# Designing a minibinder against Omp10

The target is Omp10, an outer membrane lipoprotein from Rhizobiaceae. Its binding site is a stretch of strands bearing hydrophobic and small polar side chains, bordered by loops with several charged residues.

Target sequence: MKIKTSILLLATAAALSACQSSPGPRPLPTIASAPTVDGTWSDPNGLISTFSAGKFDTRTTDGSNAILASGTYVTQPNGVVEISLFSNLKKTTSRVNCRLAGTSQLNCTADSGTQFSLARRG

Starting binder, a helical design of 69 residues: NHEGETPDEKDERSFREQFEMFLRRLRRMGRRGATKEEMRASPAILLFLMPQFAEEFERIVERLAREAQ

A model of the two together, with the target as the first chain:
Amino acid sequence: MKIKTSILLLATAAALSACQSSPGPRPLPTIASAPTVDGTWSDPNGLISTFSAGKFDTRTTDGSNAILASGTYVTQPNGVVEISLFSNLKKTTSRVNCRLAGTSQLNCTADSGTQFSLARRG
Amino acid sequence: NHEGETPDEKDERSFREQFEMFLRRLRRMGRRGATKEEMRASPAILLFLMPQFAEEFERIVERLAREAQ
Repeated sequence: MKIKTSILLLATAAALSACQSSPGPRPLPTIASAPTVDGTWSDPNGLISTFSAGKFDTRTTDGSNAILASGTYVTQPNGVVEISLFSNLKKTTSRVNCRLAGTSQLNCTADSGTQFSLARRG
Repeated sequence: NHEGETPDEKDERSFREQFEMFLRRLRRMGRRGATKEEMRASPAILLFLMPQFAEEFERIVERLAREAQ
């Protein structure tokens, strides 16, 4: 009965038939929103950047969790994320523009020309 | 720490530790035969946050590329 029970369980799942007769009133997923920059991102050097509610910071992972940079961001309609970044090391503000590549990579160019990429951690 | 590290001193120390971690990774890239372009792409946000290290970084990249040929 074990193999036939498994087949019967599949037949029971077929009686549930959710995949065959996709119920029309099943809640439509909300229209899939474009992926956002919000979340936690890491770089190859072990820094962690967090974007949330228009605010950004970058912290070390050496156990001290020093905030090396902080600031604000806005996402433009074309998908470019404009960041106004204050460096706690330089004591100056810089502009950085980033674009998502898929859902898990962020490609950034600072107004100085420096380029870097971040990987989504969460 | 009995000496009372200021917030700026803590930030600089923490950056230095992260920069040393980065330099170890950079040397490994060079031994694996990474190109100068690949090594230049690796420093990410560290050099942006502390641009005074950019000249040292470039010297290191040039040295590692020569040693790997």

All structures and binding outcomes here come from computation, not measurement. Each mutant carries replacements in the binder and is compared with the baseline, the best design up to that point.

## The first two helices

What happens to binding when the binder carries S14Y, R25I and L49V? It is predicted to deteriorate. In the baseline's first helix, Ser14 hydrogen-bonds to target Thr60, Asp62 and Ser64, and Arg25 to the backbone of target Pro44. In the second, Leu49 rests on target Leu68. The mutant cannot be placed reliably, and no single replacement can be blamed.

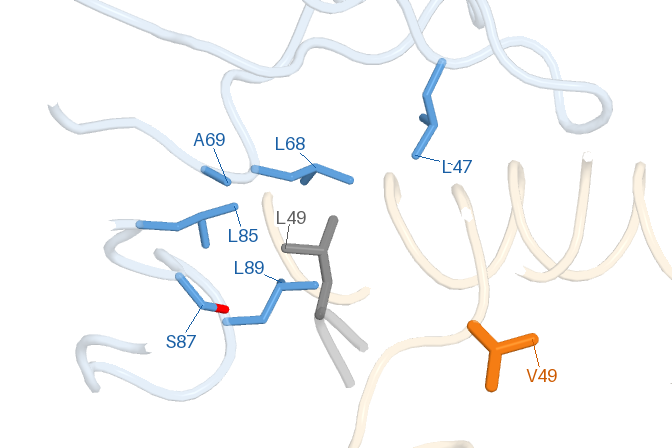
L49V overlaid on the earlier pose near target Leu68 and Ser87, with the old side chain gray, the new one orange and target residues blue. These views use one predicted model apiece and draw its polar contacts as dashes; some don't hold up in repeat predictions, and the text doesn't count them.

If I introduce L49V alone, does binding go down? Yes, predicted binding drops, again without a dependable pose. Binder Leu49 touches target Leu68 and hydrogen-bonds through its backbone to target Ser87. Valine is shorter and branches nearer the backbone, so it may fit this spot poorly.

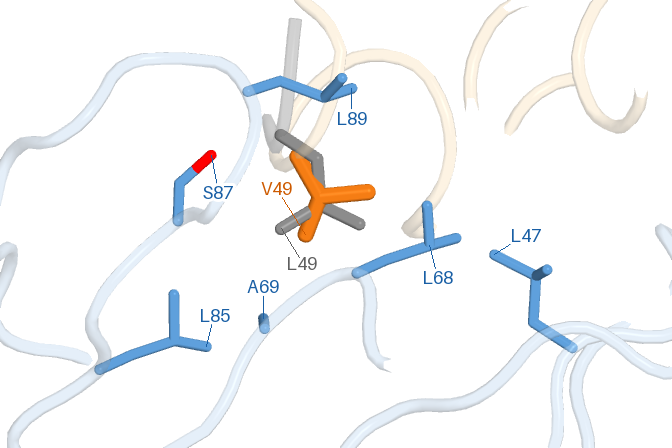
L49V among target Leu68, Ala69, Leu85 and Ser87.

How does K10E affect affinity? No discernible effect is predicted. Binder Lys10, in the first helix, only grazes target Ser64 and Ala66, and glutamate makes no lasting contact. Binder Phe15 gains some packing, but position 10 seems too peripheral for its charge to matter. Lysine stays.

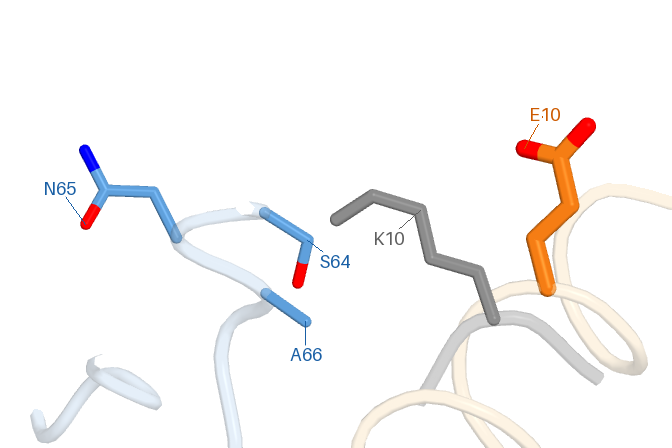
K10E beside target Ser64, Asn65 and Ala66.

## The face of the strands

Are M21F, S42T and F48H together a gain, a loss or a wash? A predicted loss. Binder Met21 has no stable contact, Ser42 skims target Pro44 and Asn45, and Phe48 covers a strand patch around target Leu85, Val96 and Ala110. With no trustworthy pose for the mutant, the contacts cannot identify the cause.

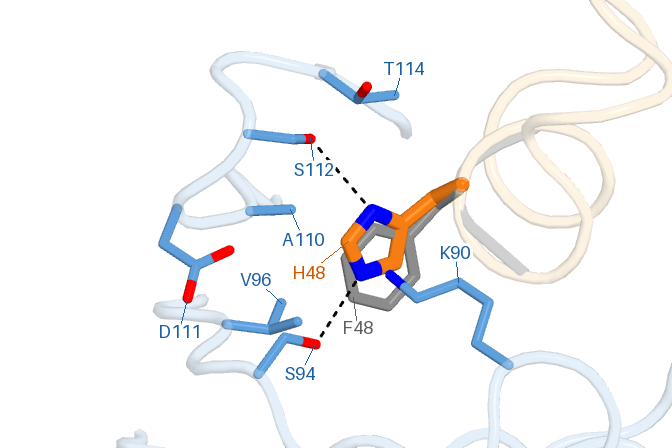
F48H near target Ser94, Val96, Ala110 and Thr114.

What happens when the second helix carries I45Y? Predicted binding improves greatly. Binder Ile45 lies against target Asp43, Leu47 and Phe116. Tyrosine keeps these partners, reaches target Leu118 and Thr58, and hydrogen-bonds to the latter. A larger ring with a polar tip probably suits this mixed surface, and binder Phe15 and Met21 also gain packing. This mutant becomes the baseline.

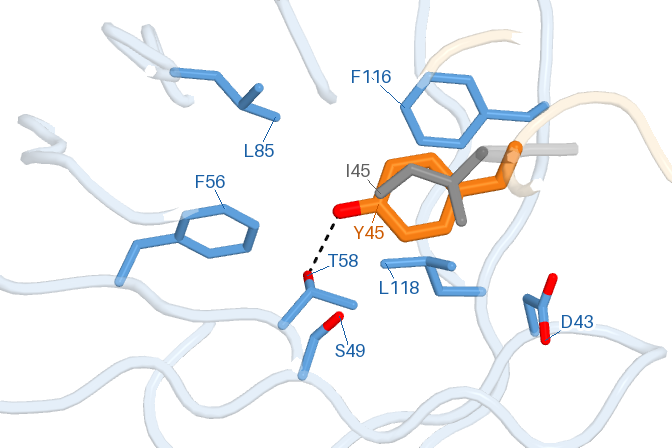
I45Y with target Asp43, Thr58, Phe116 and Leu118.

If I introduce F15R, A44L and F48V, does binding go down? Yes, it is predicted to fall steeply, and the binder sits differently. Its Phe15 nestles among target residues including Ile67, Leu68 and Leu89, whereas arginine only hydrogen-bonds to the Leu89 backbone. Binder position 44 moves from target Phe116 to Asn45 and Leu47, and position 48 leaves the strands for target Leu89. Lost hydrophobic packing is a plausible cause, though the replacements cannot be separated.

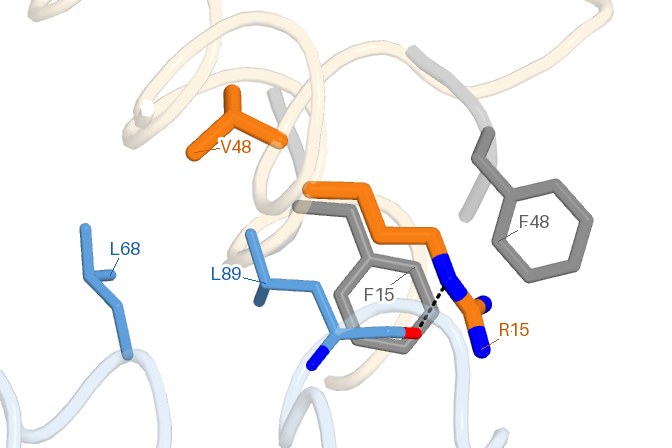
F48V and F15R near target Leu68 and Leu89, with the old binder overlaid on the new pose.

What is the effect of Y45L, L46Y and L49M on affinity? Computed affinity decreases sharply. Binder Leu45 loses target Thr58, hydrogen bond included, and Leu118. Binder Tyr46 still meets target Leu47, while Met49 keeps most of leucine's partners but gives up target Leu85. Undoing the gains of Tyr45 probably contributes, although all three changes to the second helix may matter.

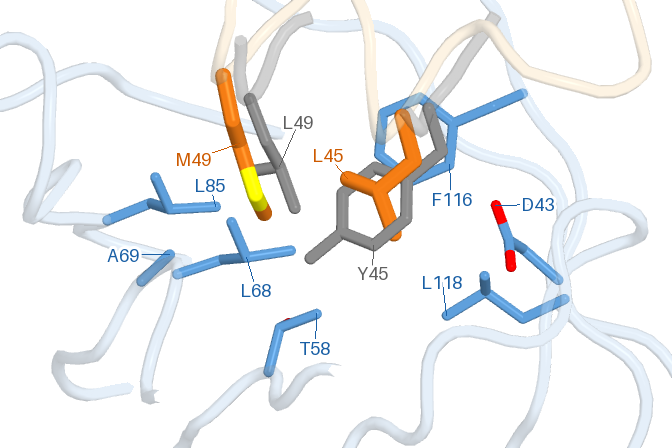
Y45L and L49M with target Thr58, Leu68, Leu85 and Leu118.

A quick check on R25H, S42A and L49P: gain, loss or wash? A large predicted loss, with no reliable placement. In the baseline, Arg25 and Ser42 hydrogen-bond to the target loop at Pro44 and Asn45, and Leu49 fits against target Thr58, Leu68, Ala69 and Leu85. Proline lacks a backbone amide hydrogen and could distort the second helix, but its effect is not isolated.

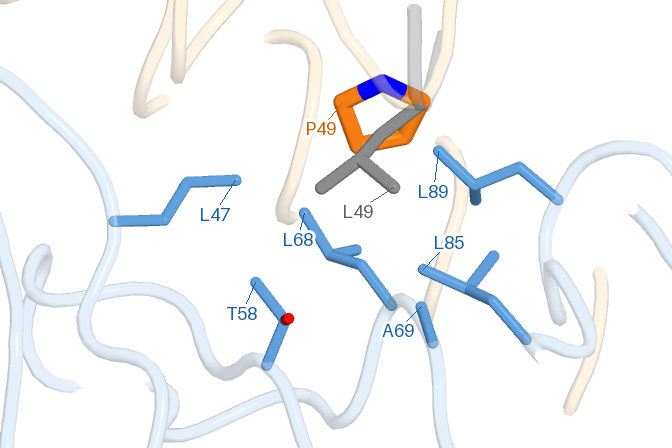
L49P facing target Thr58, Leu68, Ala69 and Leu85.

## The loop around target Leu89 and its neighbors

What happens when the binder carries P51I? Modelled binding deteriorates badly, and the pose becomes uncertain. Binder Pro51 begins the third helix and leans on target Lys90. Proline often suits the start of a helix, and its rigid ring may set a turn that isoleucine cannot hold.

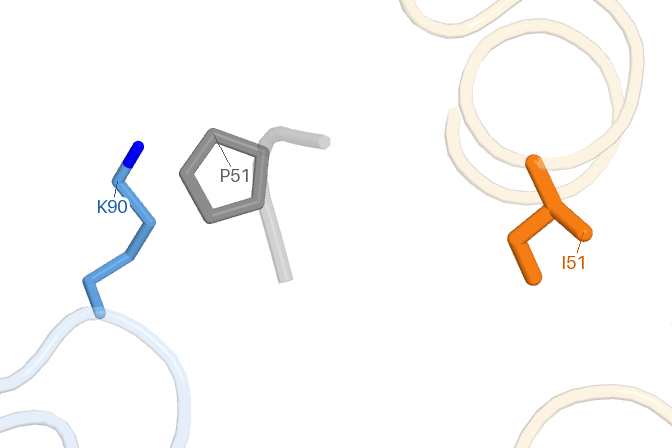
P51I overlaid on the earlier pose beside target Lys90.

If I introduce F15R, F22W and Q52R, does binding go down? Yes, the predicted drop is large. Binder Arg15 retains only target Leu89 from phenylalanine's broad patch, and Arg52 loses glutamine's contact with that leucine. Binder Trp22 adds target Leu47, but Ser14 loses its hydrogen bonds to the target. Both mutants with Arg15 fare badly, hinting that a charge is unwelcome on this largely nonpolar patch.

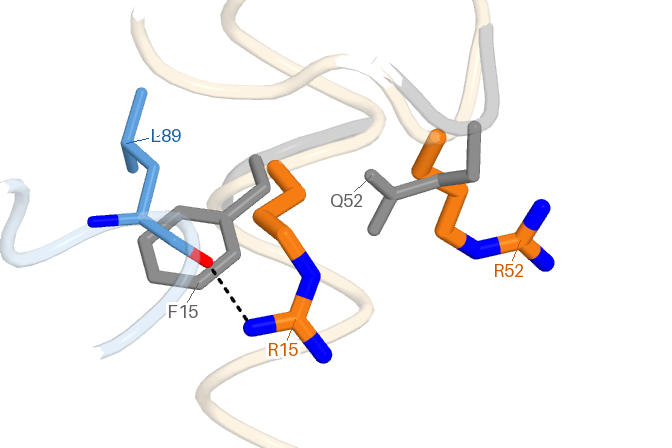
F15R and Q52R near target Leu89, with the old binder overlaid on the new pose.

How do E17L, L46F and L49R affect affinity? It is expected to decrease greatly, and no credible pose emerges. In the baseline, Glu17 touches target Asp62, Leu46 meets target Leu47, and Leu49 lies against target Leu68 and Leu85. Burying arginine among leucines would probably be costly, though the other replacements may share the blame.

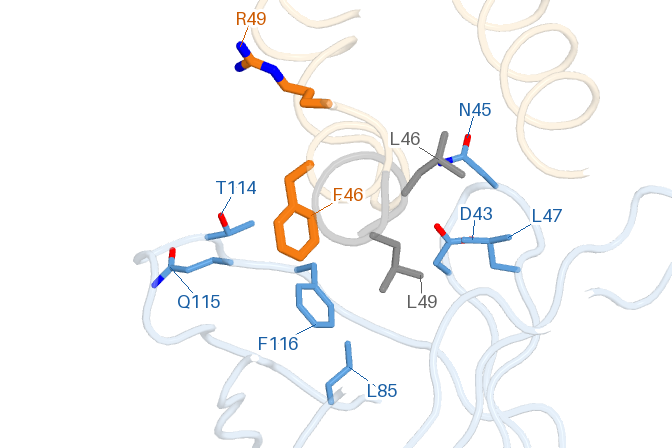
L46F and L49R overlaid on the earlier pose near target Asn45, Leu47, Leu85 and Phe116.

## The loops at target Asn45 and Asp62

Do E17R, F22S and P43F make a gain, a loss or a wash? A large predicted gain. In the first helix, Glu17 puts a negative charge beside target Asp62, whereas arginine forms a salt bridge with it. Binder Ser22 keeps contact with target Asn45, and Phe43, in the second helix, settles against that residue where proline only brushes it. The charge reversal is an appealing explanation, but is not tested alone. All three replacements join Tyr45 in the baseline.

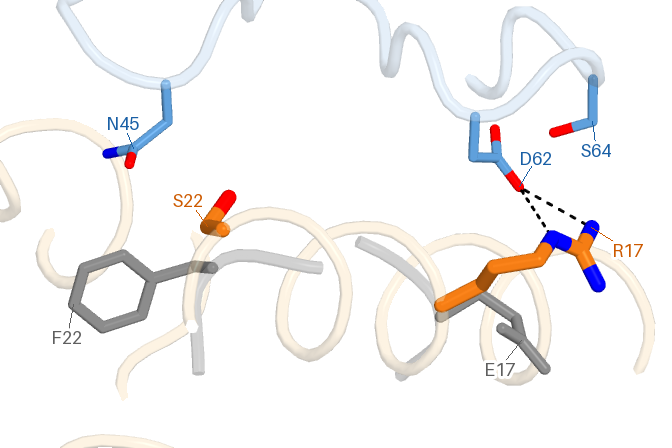
E17R and F22S with target Asn45, Asp62 and Ser64.

What happens when this baseline carries S22R? Binding is predicted to weaken. Arginine keeps serine's contact with target Asn45, adding a hydrogen bond to its backbone and a salt bridge to target Asp62. However, binder Asp8, Asp11 and Ser14 lose polar links to target Lys91, Asn88 and Thr60, respectively. The local gain may come at the expense of the rest of the first helix.

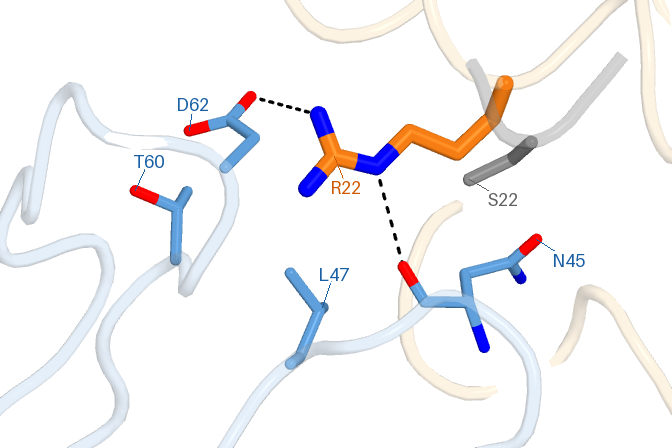
S22R near target Asn45, Leu47, Thr60 and Asp62.

If I introduce Q18M, does binding go down? No, it holds steady in the prediction. Binder Gln18, in the first helix, hydrogen-bonds to target Thr61 and Asp62 while touching Leu47 and Thr60. Methionine gives up those bonds but lies along target Leu47, Thr60 and Thr61, so packing may compensate. The baseline keeps glutamine.

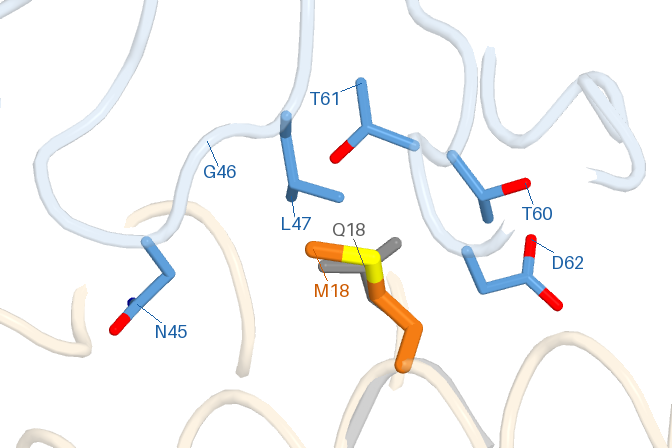
Q18M beside target Leu47, Thr60, Thr61 and Asp62.

## The hydrophobic center and its rim

What do R25M, L49I and Q52F do to affinity? Predicted affinity decreases. Binder Met25 trades a hydrogen bond to target Pro44 for packing, Ile49 keeps target Leu68 but loses Thr58, Ala69 and Leu85, and Phe52 scarcely reaches target Leu89. Like valine, isoleucine branches near the backbone and may be a poor shape for position 49, though here it does not act alone.

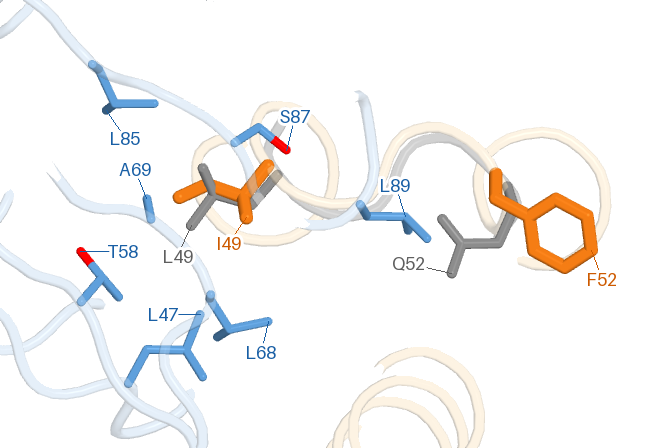
L49I and Q52F with target Thr58, Leu68, Leu85 and Leu89.

Is F48H by itself a gain, a loss or a wash? A predicted wash. Binder Phe48 covers target Leu85, Val96, Ala110 and Thr114, whereas histidine hydrogen-bonds to target Ser94. The backbone of binder Leu49 also regains its bond to target Ser87. These polar contacts may offset the lost packing, which cautions against blaming histidine for the earlier triple mutant. Phe48 stays.

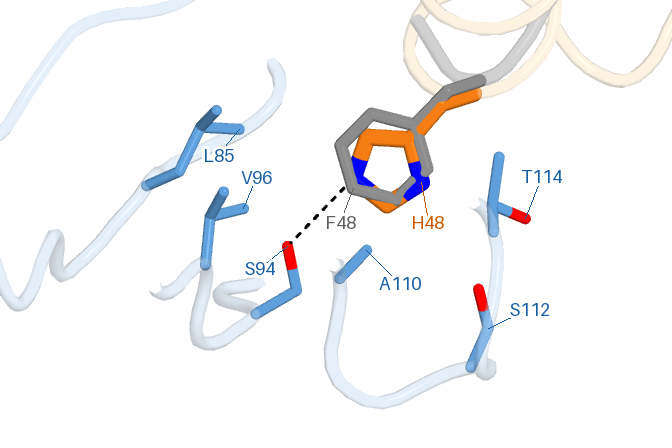
F48H among target Leu85, Ser94, Val96 and Thr114.

What happens when P51I is made in the present baseline? Predicted binding again deteriorates severely. Binder Pro51 still rests against target Lys90, and the mutant has no convincing pose. The same result in two backgrounds supports a shaping role for proline at the start of the third helix.

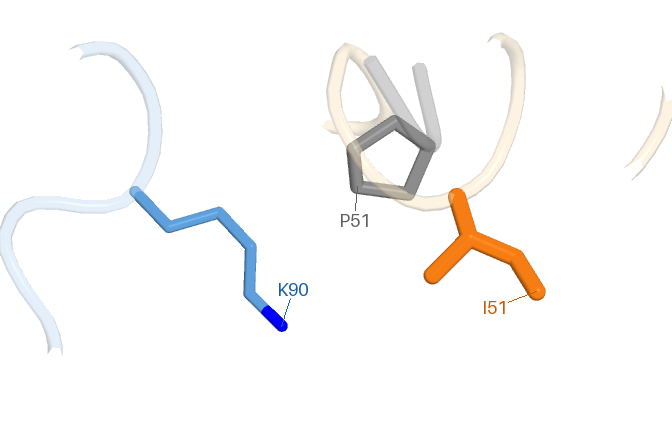
P51I next to target Lys90, overlaid on the earlier pose.

If I introduce F15M, does binding go down? No, it is computed to stay about level. Binder Phe15 spans target Thr60, Ile67, Leu68 and Leu89, while methionine keeps only Leu68, and binder Asp8 and Asp11 lose their polar links. The contacts do not explain this tolerance, though remaining hydrophobic may be enough. Phe15 is retained.

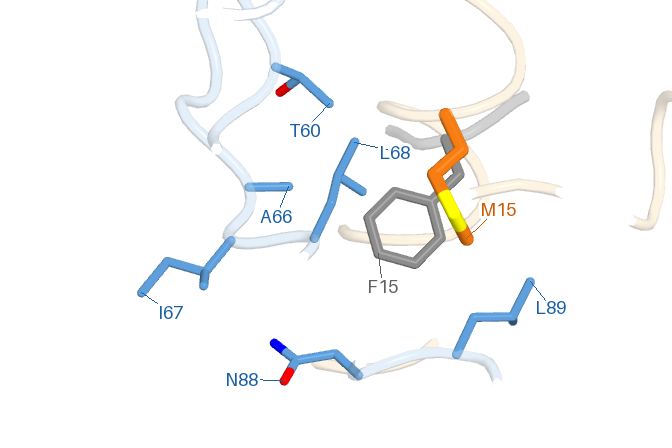
F15M with target Thr60, Ile67, Leu68 and Leu89.

How do R17Y, Y45K and P51D affect affinity? Modelled affinity decreases sharply, and the pose changes. Binder Tyr17 loses the salt bridge to target Asp62, Lys45 leaves tyrosine's strand patch for target Thr60 and Leu68, and Asp51 gives up target Lys90 for a faint contact with Thr114. Each replacement removes a plausible anchor, so their shares are unknown.

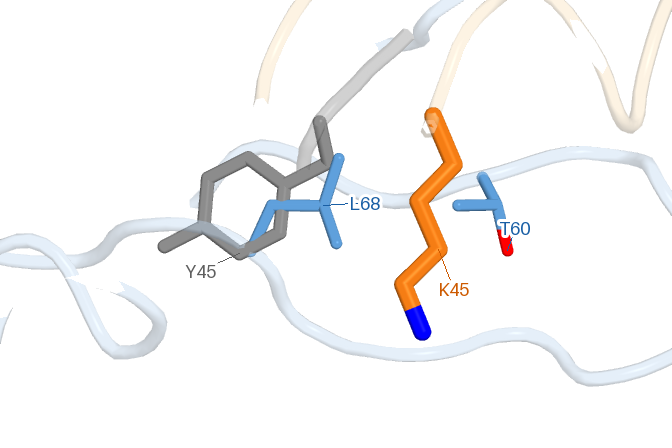
Y45K near target Thr60 and Leu68, with the old binder overlaid on the new pose.

## The whole interface

The best design carries E17R, F22S, P43F and I45Y, and is predicted to bind far better than the start.

Its sequence: NHEGETPDEKDERSFRRQFEMSLRRLRRMGRRGATKEEMRASFAYLLFLMPQFAEEFERIVERLAREAQ

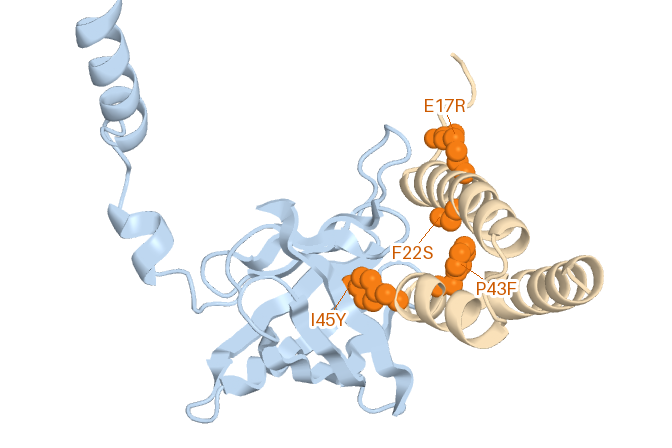
The final complex, with the target pale blue, the binder pale orange and side chains that differ from the start as orange spheres.

Over the target's strands, the predictions favor tyrosine at binder position 45, combining broad packing with a hydrogen bond to target Thr58, and leucine at 49, against target Leu68 and Leu85. They also favor proline at 51, beside target Lys90. At the loops, they favor binder Arg17 opposite target Asp62, as a set with Ser22 and Phe43 around target Asn45.

Other binder positions appear more forgiving: 15 accepts phenylalanine or methionine, 18 glutamine or methionine, and 48 phenylalanine or histidine.

The predictions argue against valine at 49, isoleucine at 51 and arginine at 22, despite that arginine's new bonds. Less directly, because the evidence comes from combined replacements, they disfavor placing positive charges on the target's hydrophobic surface from binder positions 15, 45 and 49.